Biochemist: The site offers exposed strand backbone and a hydrophobic patch bordered by acidic and basic side chains. How does a nanobody cover the greasy part while satisfying the polar groups? The target is an S-layer protein C-terminal domain-containing protein from Bacteria candidate phyla.

Target sequence: MSRYFDLHTTVLIVVGHGILPEEEDRPIAYDLKREVNRRGGTSEGHTAVVVTDVWLLNNELGEFFPAIAIGGPGVNALTAQMYEELDIAYSRDQRVFVQVGTDSKRAALWGMDQTTTREAVDVFVKDGLLERFLELVWRRA

Starting nanobody, numbered sequentially rather than by an antibody scheme: QVQLVESGGALVQPGGSLRLSCAASGFSVLFYDMRWYRQAPGKEREWVAGMKSFGGTTSYEDSVKGRFTISRDDARNTVYLQMNSLKPEDTAVYYCNVIMGEDYWGQGTQVTVSS

Predicted starting complex, target first:
């Protein structure tokens, strides 16, 4: 069992730490993990790992990992760092936000509650934005 | 809300040129495949041109290749169809399209090529 995450093959799915994000956003993160793993190659080591925002931000290499934050800026510190700079690929009624970096390996998927956050993740998956993101993460020259 | 608004349709003489615009809101045209369709009177709506997300491959229906060019302006969130060497058979209502779980269409813009 490797104790290291490979920067070229591992996607971090980042949830907020605390009772509410653990109850509401972590289940959504595991659903997204399945979608990432389904698209990955086992022999290539393509995988997703669910971590907390606190773990990521206290990790010196965290800024180098591809990361998808789940949960809004009020509950997810990674989202709070990124959401003003990430392009908005899709939004609905100021309640659902799907944000994806154009040149960065970063995304933020969030809404005003669990239902709208799940909608953001569903849009990211169903509209092919996940595939595009993974092409950037897993592509080799 | 997802919305597409076409403009630029006009009456032109054969051999003329037009540029159609499709202004999008509720999503970023950079992140989605964008398409142009057209529908002539009494005919089914037919695909004309497409552009893959992130400035990917453009593609064209055979009868318009070399004459029509699809492009986009990300800052204005707008997709264009440049139509050159127009022919009477290009006369149609032109529609912009995006698929996001379901199809979204604009209201269309009329292009008429006639002497």
């Amino acid at each position: 069992m490797s104790r290291y995450f490979d920067l070229h093959t591992t996607v971090l799915i980042v949830v907020g730490h605390g009772i509410l994000p653990e109850e509401e956003d972590r289940p959504i993160a595991y659903d997204l993990k399945r979608e990432v793993n389904r698209r990955g190659g086992t022999s290539e080591g393509h995988t997703a790992v669910v971590v907390t925002d606190v773990w990521l931000l206290n990790n010196e290499l965290g800024e180098f990992f591809p990361a998808i934050a789940i949960g809004g800026p009020g509950v997810n510190a990674l989202t709070a760092q990124m959401y003003e700079e990430l392009d908005i690929a899709y939004s609905r009624d100021q309640r659902v936000f799907v944000q994806v970096g154009t040149d960065s390996k970063r995304a933020a998927l969030w809404g005003m509650d669990q239902t709208t956050t799940r909608e953001a993740v569903d849009v990211f998956v169903k509209d092919g934005l996940l595939e595009r993101f993974l092409e950037l993460v897993w592509r080799r020259a | 809300q997802v919305q597409l608004v076409e403009s630029g349709g006009a009456l032109v003489q054969p051999g003329g040129s037009l540029r159609l615009s499709c202004a999008a809101s509720g999503f970023s045209v950079l992140f989605y495949d964008m398409r142009w369709y057209r529908q002539a009177p009494g005919k089914e709506r037919e695909w004309v041109a497409g552009m893959k997300s992130f400035g990917g491959t453009t593609s064209y229906e055979d009868s318009v290749k070399g004459r029509f060019t699809i492009s986009r302006d990300d800052a204005r969130n707008t997709v264009y169809l440049q139509m050159n060497s127009l022919k009477p058979e290009d006369t149609a209502v032109y529609y912009c399209n995006v698929i996001m779980g379901e199809d979204y269409w604009g209201q269309g813009t009329q292009v008429t090529v006639s002497s």

Structural biologist: Every structure and binding change here comes from computation, with nothing measured at the bench. Initially, the binder's CDR1 loop makes most of the contacts. Its Gly26 and Ser28 pair backbone to backbone with target Ser91 and Ala89, while Phe31 covers the patch and Tyr32 hydrogen-bonds to target Asp127.

Biochemist: Does F27I+Y32R bind more tightly or more loosely than the starting design?

Structural biologist: More loosely, by prediction, and no reliable pose emerges. In CDR1, Phe27 grazes target Ala89 and Tyr90, and Tyr32 rests against target Asp127. Arginine could pair with that carboxylate, but may replace the ring's packing poorly. Either edit could be responsible.

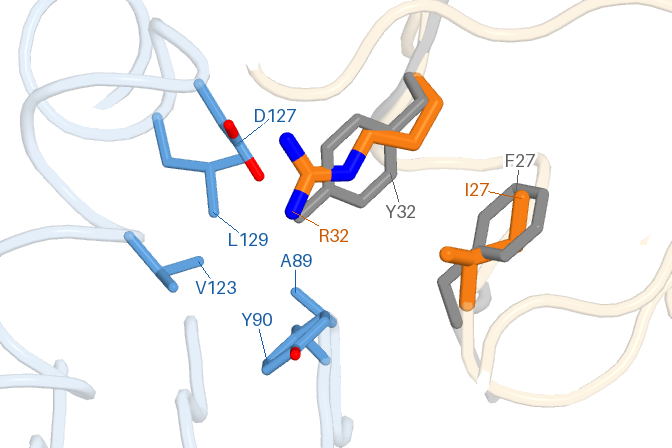
F27I+Y32R overlaid on the earlier pose near target Tyr90 and Asp127, with old side chains gray, new ones orange and target residues blue. Throughout, dashed lines are the polar contacts of just the one model drawn; the discussion ignores those that don't recur across predictions.

Biochemist: In which direction does F31W+F54P push binding?

Structural biologist: Nowhere; predicted binding stays about level. Trp31 keeps the contacts of Phe31 with target Ala89, Val100 and Leu129, trading Asp87 for Thr102. In CDR2, Pro54 meets target Arg132 as Phe54 does. Binder Asp33 gains a salt bridge to that arginine, Ser53 a backbone hydrogen bond to it, and Tyr32 a contact with target Leu129. The extra contacts bring no clear gain, so the starting design remains the current lead.

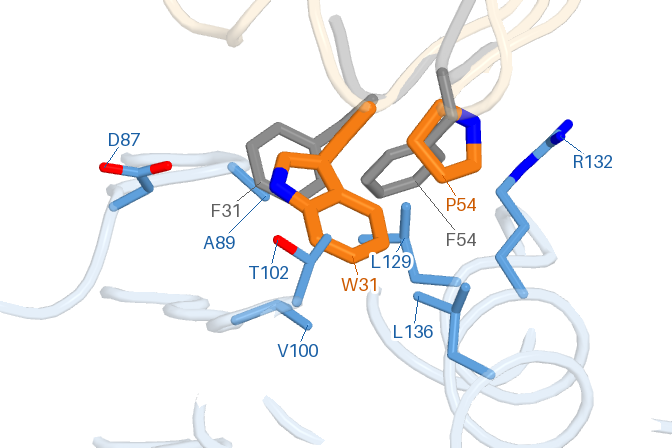
F31W+F54P with target Ala89, Val100, Leu129 and Arg132.

Biochemist: Can G26S+Y32H out-bind the current lead?

Structural biologist: No, it is predicted to fall short, with no dependable placement. Serine adds a side chain where Gly26 pairs with target Ser91. Histidine is shorter than tyrosine and may not reach target Asp127, though the two effects cannot be separated.

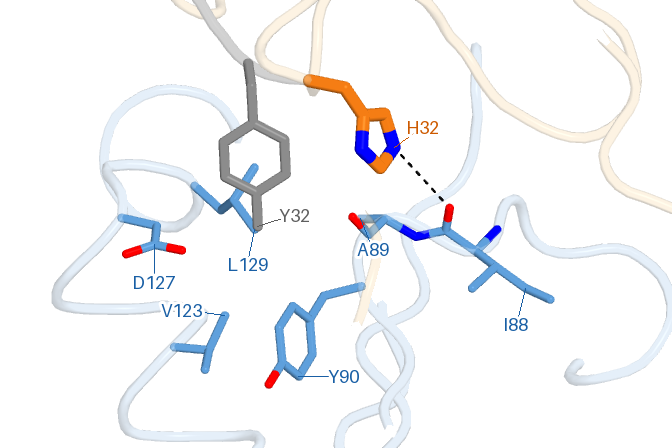
Y32H with target Val123, Asp127 and Leu129.

Biochemist: True or false: G26A+F27R binds less tightly than the current lead.

Structural biologist: True in the model, which cannot settle on a pose. Both edits sit where CDR1 runs along the target strand. Alanine restricts the backbone that bonds to target Ser91, and arginine puts a charge where Phe27 brushes target Tyr90. Either might disturb the pairing.

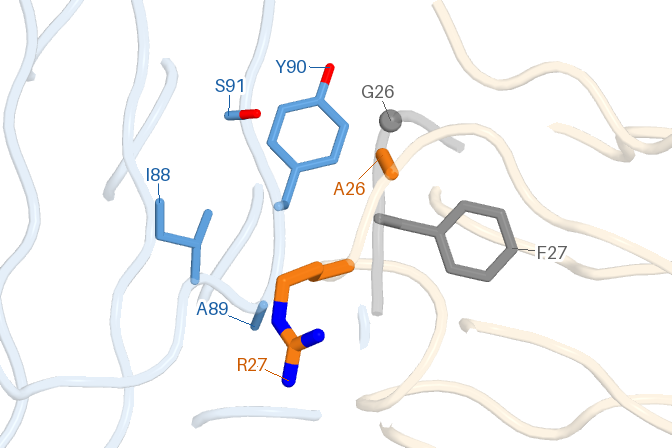
G26A+F27R overlaid on the earlier pose beside target Ala89, Tyr90 and Ser91.

Biochemist: Claim: S28F+G101L is a better binder than the current lead. Agree or disagree?

Structural biologist: Disagree; computed binding is worse and the docking uncertain. Ser28 bonds to target Ala89 through its backbone, which phenylalanine could also do, but the ring may crowd the strand. Leucine adds bulk in CDR3, where binder Gly101 only skims target Asp127.

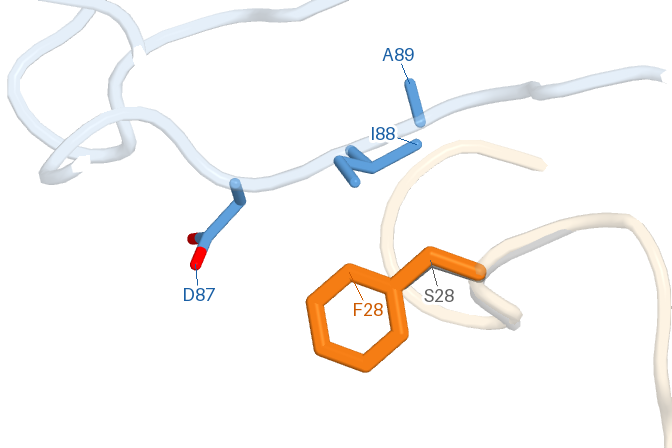
S28F beside target Asp87, Ile88 and Ala89.

Biochemist: Is F27L+F54Y tighter or looser than the current lead?

Structural biologist: Looser, the prediction says, without a trustworthy pose. Leucine removes the ring near target Tyr90, and tyrosine adds a hydroxyl to the ring against target Arg132. Both edits are conservative, and the contacts offer no clear explanation.

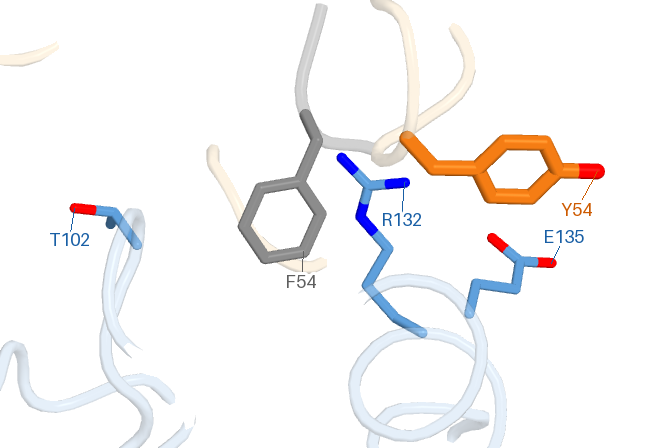
F54Y overlaid on the earlier pose near target Arg132 and Glu135.

Biochemist: Which way does G26H+F31I move binding?

Structural biologist: Downward in the model, leaving the binder's position unresolved. Phe31 spreads across target Asp87, Ala89, Val100 and Leu129, and a shorter, branched isoleucine probably covers less. His26 also changes the residue paired with target Ser91, so the blame may be shared.

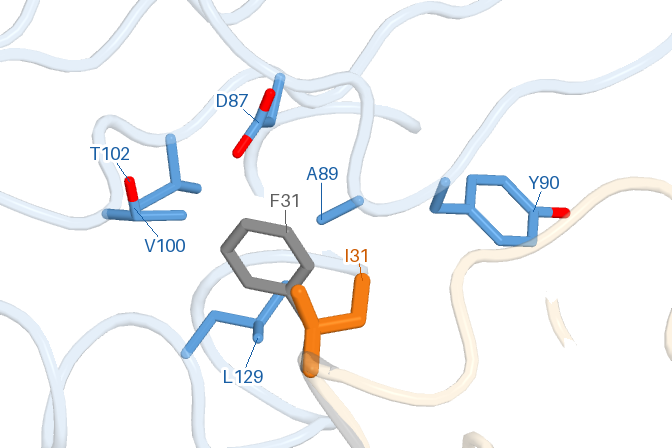
F31I overlaid on the earlier pose among target Ala89, Val100 and Leu129.

Biochemist: Can F31R+F54R beat the current lead?

Structural biologist: No, its predicted binding is weaker, and no convincing complex forms. Arg31 would bring charge onto the patch around target Val100 and Leu129. Arg54 would replace a ring packed against target Arg132 with a like charge. Both are plausible costs.

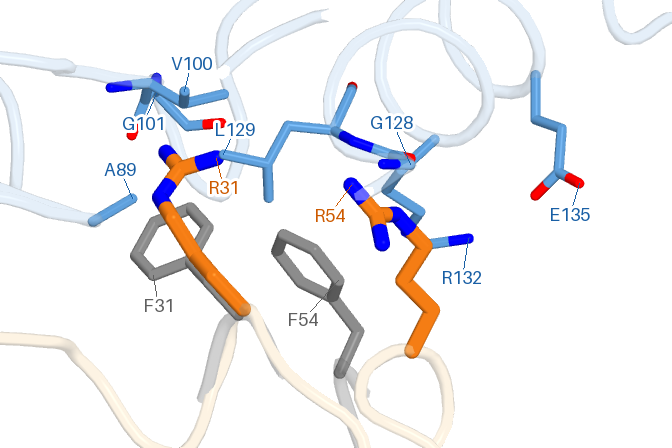
F31R+F54R overlaid on the earlier pose near target Val100, Leu129 and Arg132.

Biochemist: True or false: G26L+F54L binds less tightly than the current lead.

Structural biologist: True, as computed, and the pose is unreliable. Leu26 puts a bulky hydrophobic group at the backbone pairing with target Ser91, while Leu54 removes the aromatic face against target Arg132. This mutant alone cannot tell us which matters.

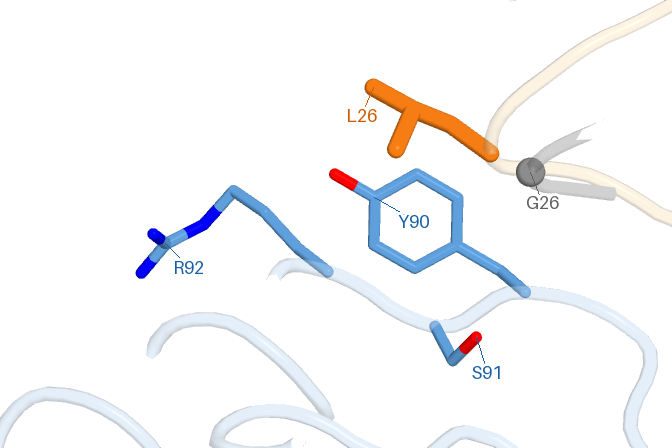
G26L beside target Tyr90, Ser91 and Arg92.

Biochemist: Claim: S53A+F54L improves on the current lead. Your verdict?

Structural biologist: Agree, it is predicted to bind better, and it becomes the current lead. Ser53 has no consistent contact, but Ala53 joins Leu54 against target Arg132, and binder Asp33 forms a salt bridge to it. Compact nonpolar groups may cradle the arginine while leaving its charged tip accessible. Leucine is evidently acceptable at 54 here, which casts suspicion on G26L in the previous mutant.

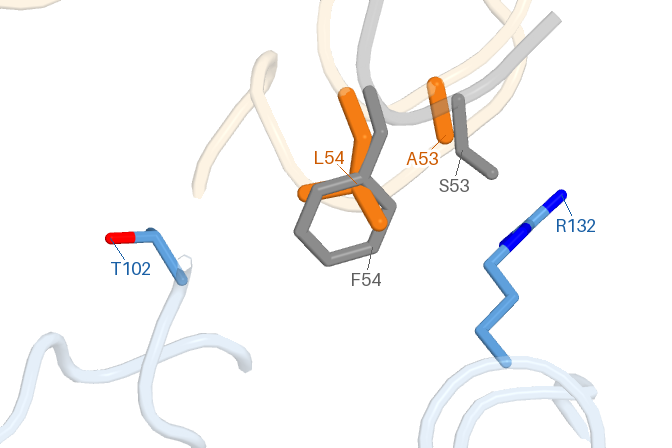
S53A+F54L with target Thr102 and Arg132.

Biochemist: Does G55D+G101Y tighten or loosen binding?

Structural biologist: It tightens predicted binding, and both edits carry forward. Where binder Gly101 hardly reaches target Asp127, Tyr101 makes a backbone hydrogen bond to it and lies against target Lys126, whose long side chain suits a ring. Binder Met100 shifts from target Tyr90 to Asp127. Position 55 in CDR2 makes no lasting contact before or after, so Tyr101 is the likelier contributor, though it is not isolated.

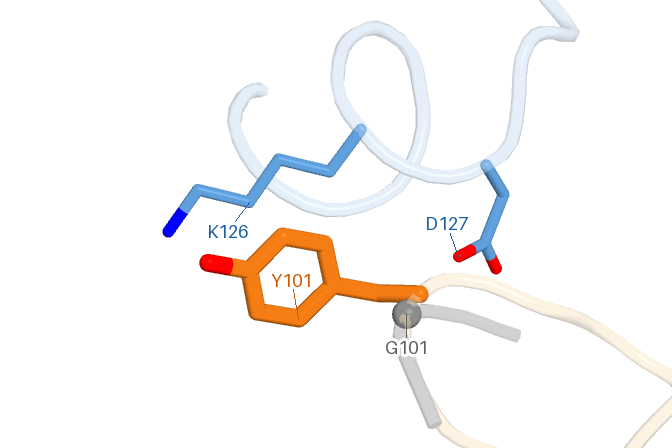
G101Y with target Lys126 and Asp127.

Biochemist: In which direction does F31Y+T57S take binding?

Structural biologist: Sharply downward in the prediction, with no credible pose. In the current lead, Phe31 touches target Asp87, Ala89, Val100 and Thr102, and its backbone bonds to target Arg132. Tyrosine adds a hydroxyl that needs a partner, while Thr57 in CDR2 has no regular target contact. These contacts do not account for so large a drop.

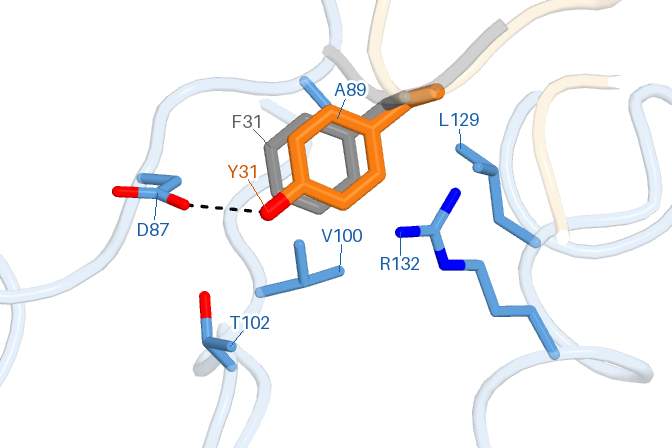
F31Y among target Asp87, Ala89, Val100 and Thr102.

Biochemist: Can L30G+D33T outdo the current lead?

Structural biologist: No, it falls far short in the model and docks ambiguously. Leu30 only lightly touches target Asp87 and Thr102, but glycine could loosen CDR1. Threonine cannot replace the salt bridge from Asp33 to target Arg132, which seems the more direct loss.

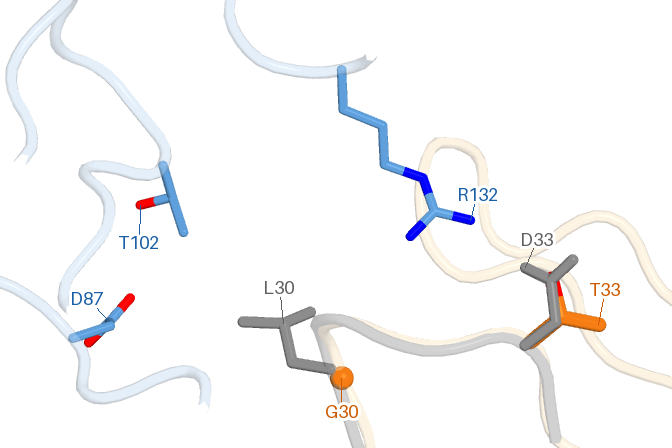
L30G+D33T overlaid on the earlier pose near target Asp87, Thr102 and Arg132.

Biochemist: True or false: F31Y+I99K binds less tightly than the current lead.

Structural biologist: False; it is predicted to bind more tightly and takes over as the current lead. Like Phe31, Tyr31 packs against target Asp87, Ala89 and Val100 and keeps the backbone bond to Arg132. It also touches target Gly101 and hydrogen-bonds to Asp87 and the Thr102 backbone, which suits a hydrophobic patch with a polar rim. Neither Ile99 nor Lys99 in CDR3 holds a target contact. Since F31Y fares so differently beside T57S, the accompanying edit matters, and tyrosine cannot take sole credit.

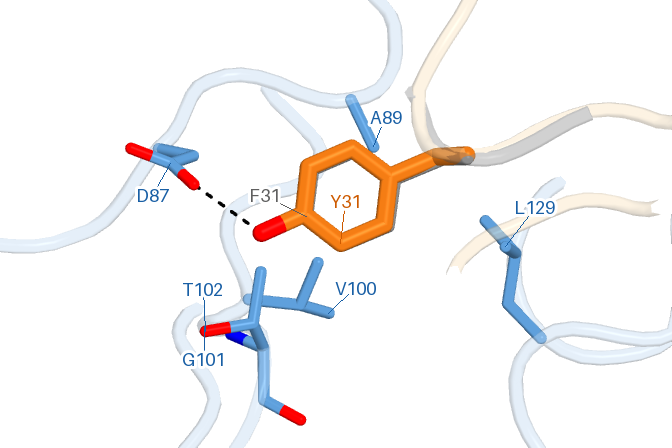
F31Y with target Asp87, Val100, Gly101 and Thr102.

Biochemist: Claim: G26E+E102D binds better than the current lead. Agree or disagree?

Structural biologist: Agree, modelled binding improves, and both edits are kept. Glu26 preserves the backbone pairing of Gly26 with target Ser91, packs against that serine and hydrogen-bonds to the backbone of target Asp93, despite the nearby like charge. Binder Leu30 also settles onto target Thr102. Binder position 102 in CDR3 stays without a steady contact. So glycine is not essential at 26, and glutamate's reach to the target backbone may help, although the earlier substitutions there have different partners and backgrounds.

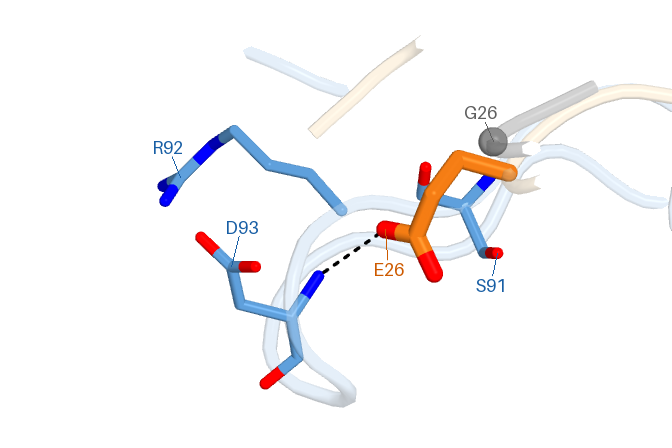
G26E beside target Ser91, Arg92 and Asp93.

Biochemist: Is Y32K+M100S a tighter or looser binder than the current lead?

Structural biologist: Much looser, by prediction, with no well-defined pose. Tyr32 packs against and hydrogen-bonds to target Asp127, and Met100 at this stage spans target Tyr90 and Asp127. Lysine offers a complementary charge but no ring, and serine is probably too short to fill methionine's place.

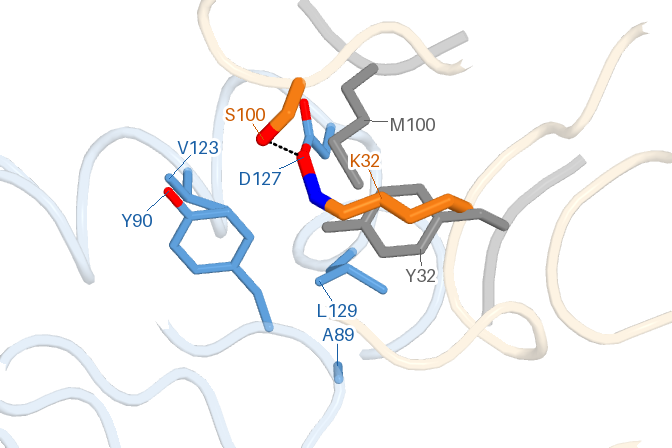
Y32K+M100S near target Tyr90, Asp127 and Leu129.

Biochemist: Where does S28N+D33L push binding?

Structural biologist: Far downward, as computed, and the binder finds no secure position. Ser28 sits against target Ala89 while bonding to its backbone, so asparagine may fit poorly. Leucine removes the Asp33 salt bridge to target Arg132. This echoes the D33T mutant, though neither isolates that position.

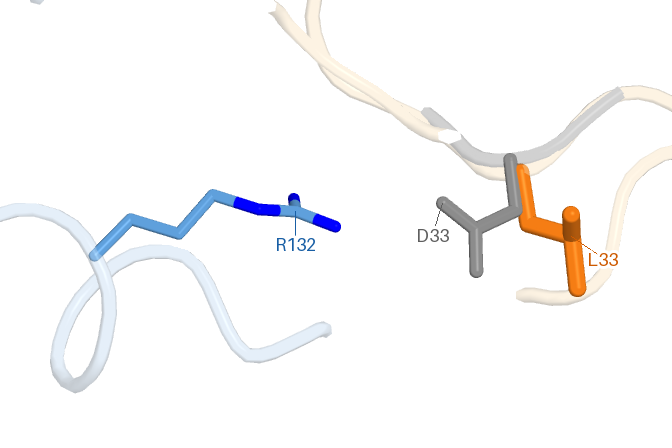
D33L overlaid on the earlier pose beside target Arg132.

Biochemist: Which design comes out best overall?

Structural biologist: The one carrying G26E+F31Y+S53A+F54L+G55D+I99K+G101Y+E102D. It is predicted to bind far better than the starting design, with a confidently modelled interface.

Final sequence: QVQLVESGGALVQPGGSLRLSCAASEFSVLYYDMRWYRQAPGKEREWVAGMKALDGTTSYEDSVKGRFTISRDDARNTVYLQMNSLKPEDTAVYYCNVKMYDDYWGQGTQVTVSS

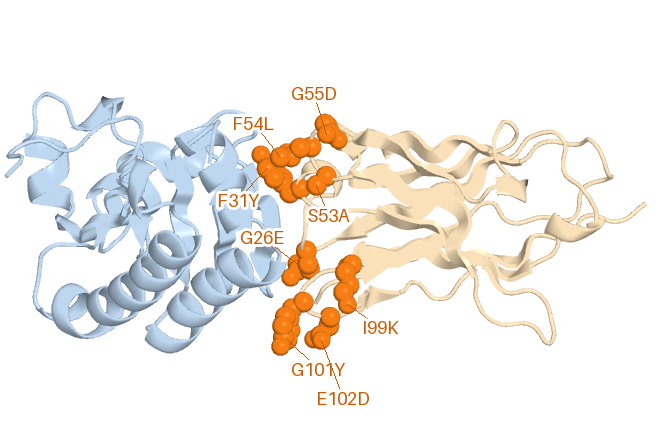
The final complex, with the target pale blue, the binder pale orange and side chains that differ from the start as orange spheres.

Biochemist: What does this target want from a binder?

Structural biologist: The predictions favor a CDR1 that pairs with the target strand at Ser91 and Ala89, using Glu26 and a small Ser28, with Phe27 against target Tyr90. They favor an aromatic residue at binder position 31 over the hydrophobic patch, where tyrosine can also bond to the rim. Around target Asp127 and Lys126, they favor the binder's Tyr32, Met100 and Tyr101. Target Arg132 is best served by an acidic Asp33, with compact nonpolar residues at binder positions 53 and 54.

They disfavor replacing the rings at binder positions 27 and 32, putting isoleucine or arginine at 31, enlarging Ser28, shortening Met100 or removing the charge at 33. Every mutant carries paired edits, so these preferences for individual positions remain inferences.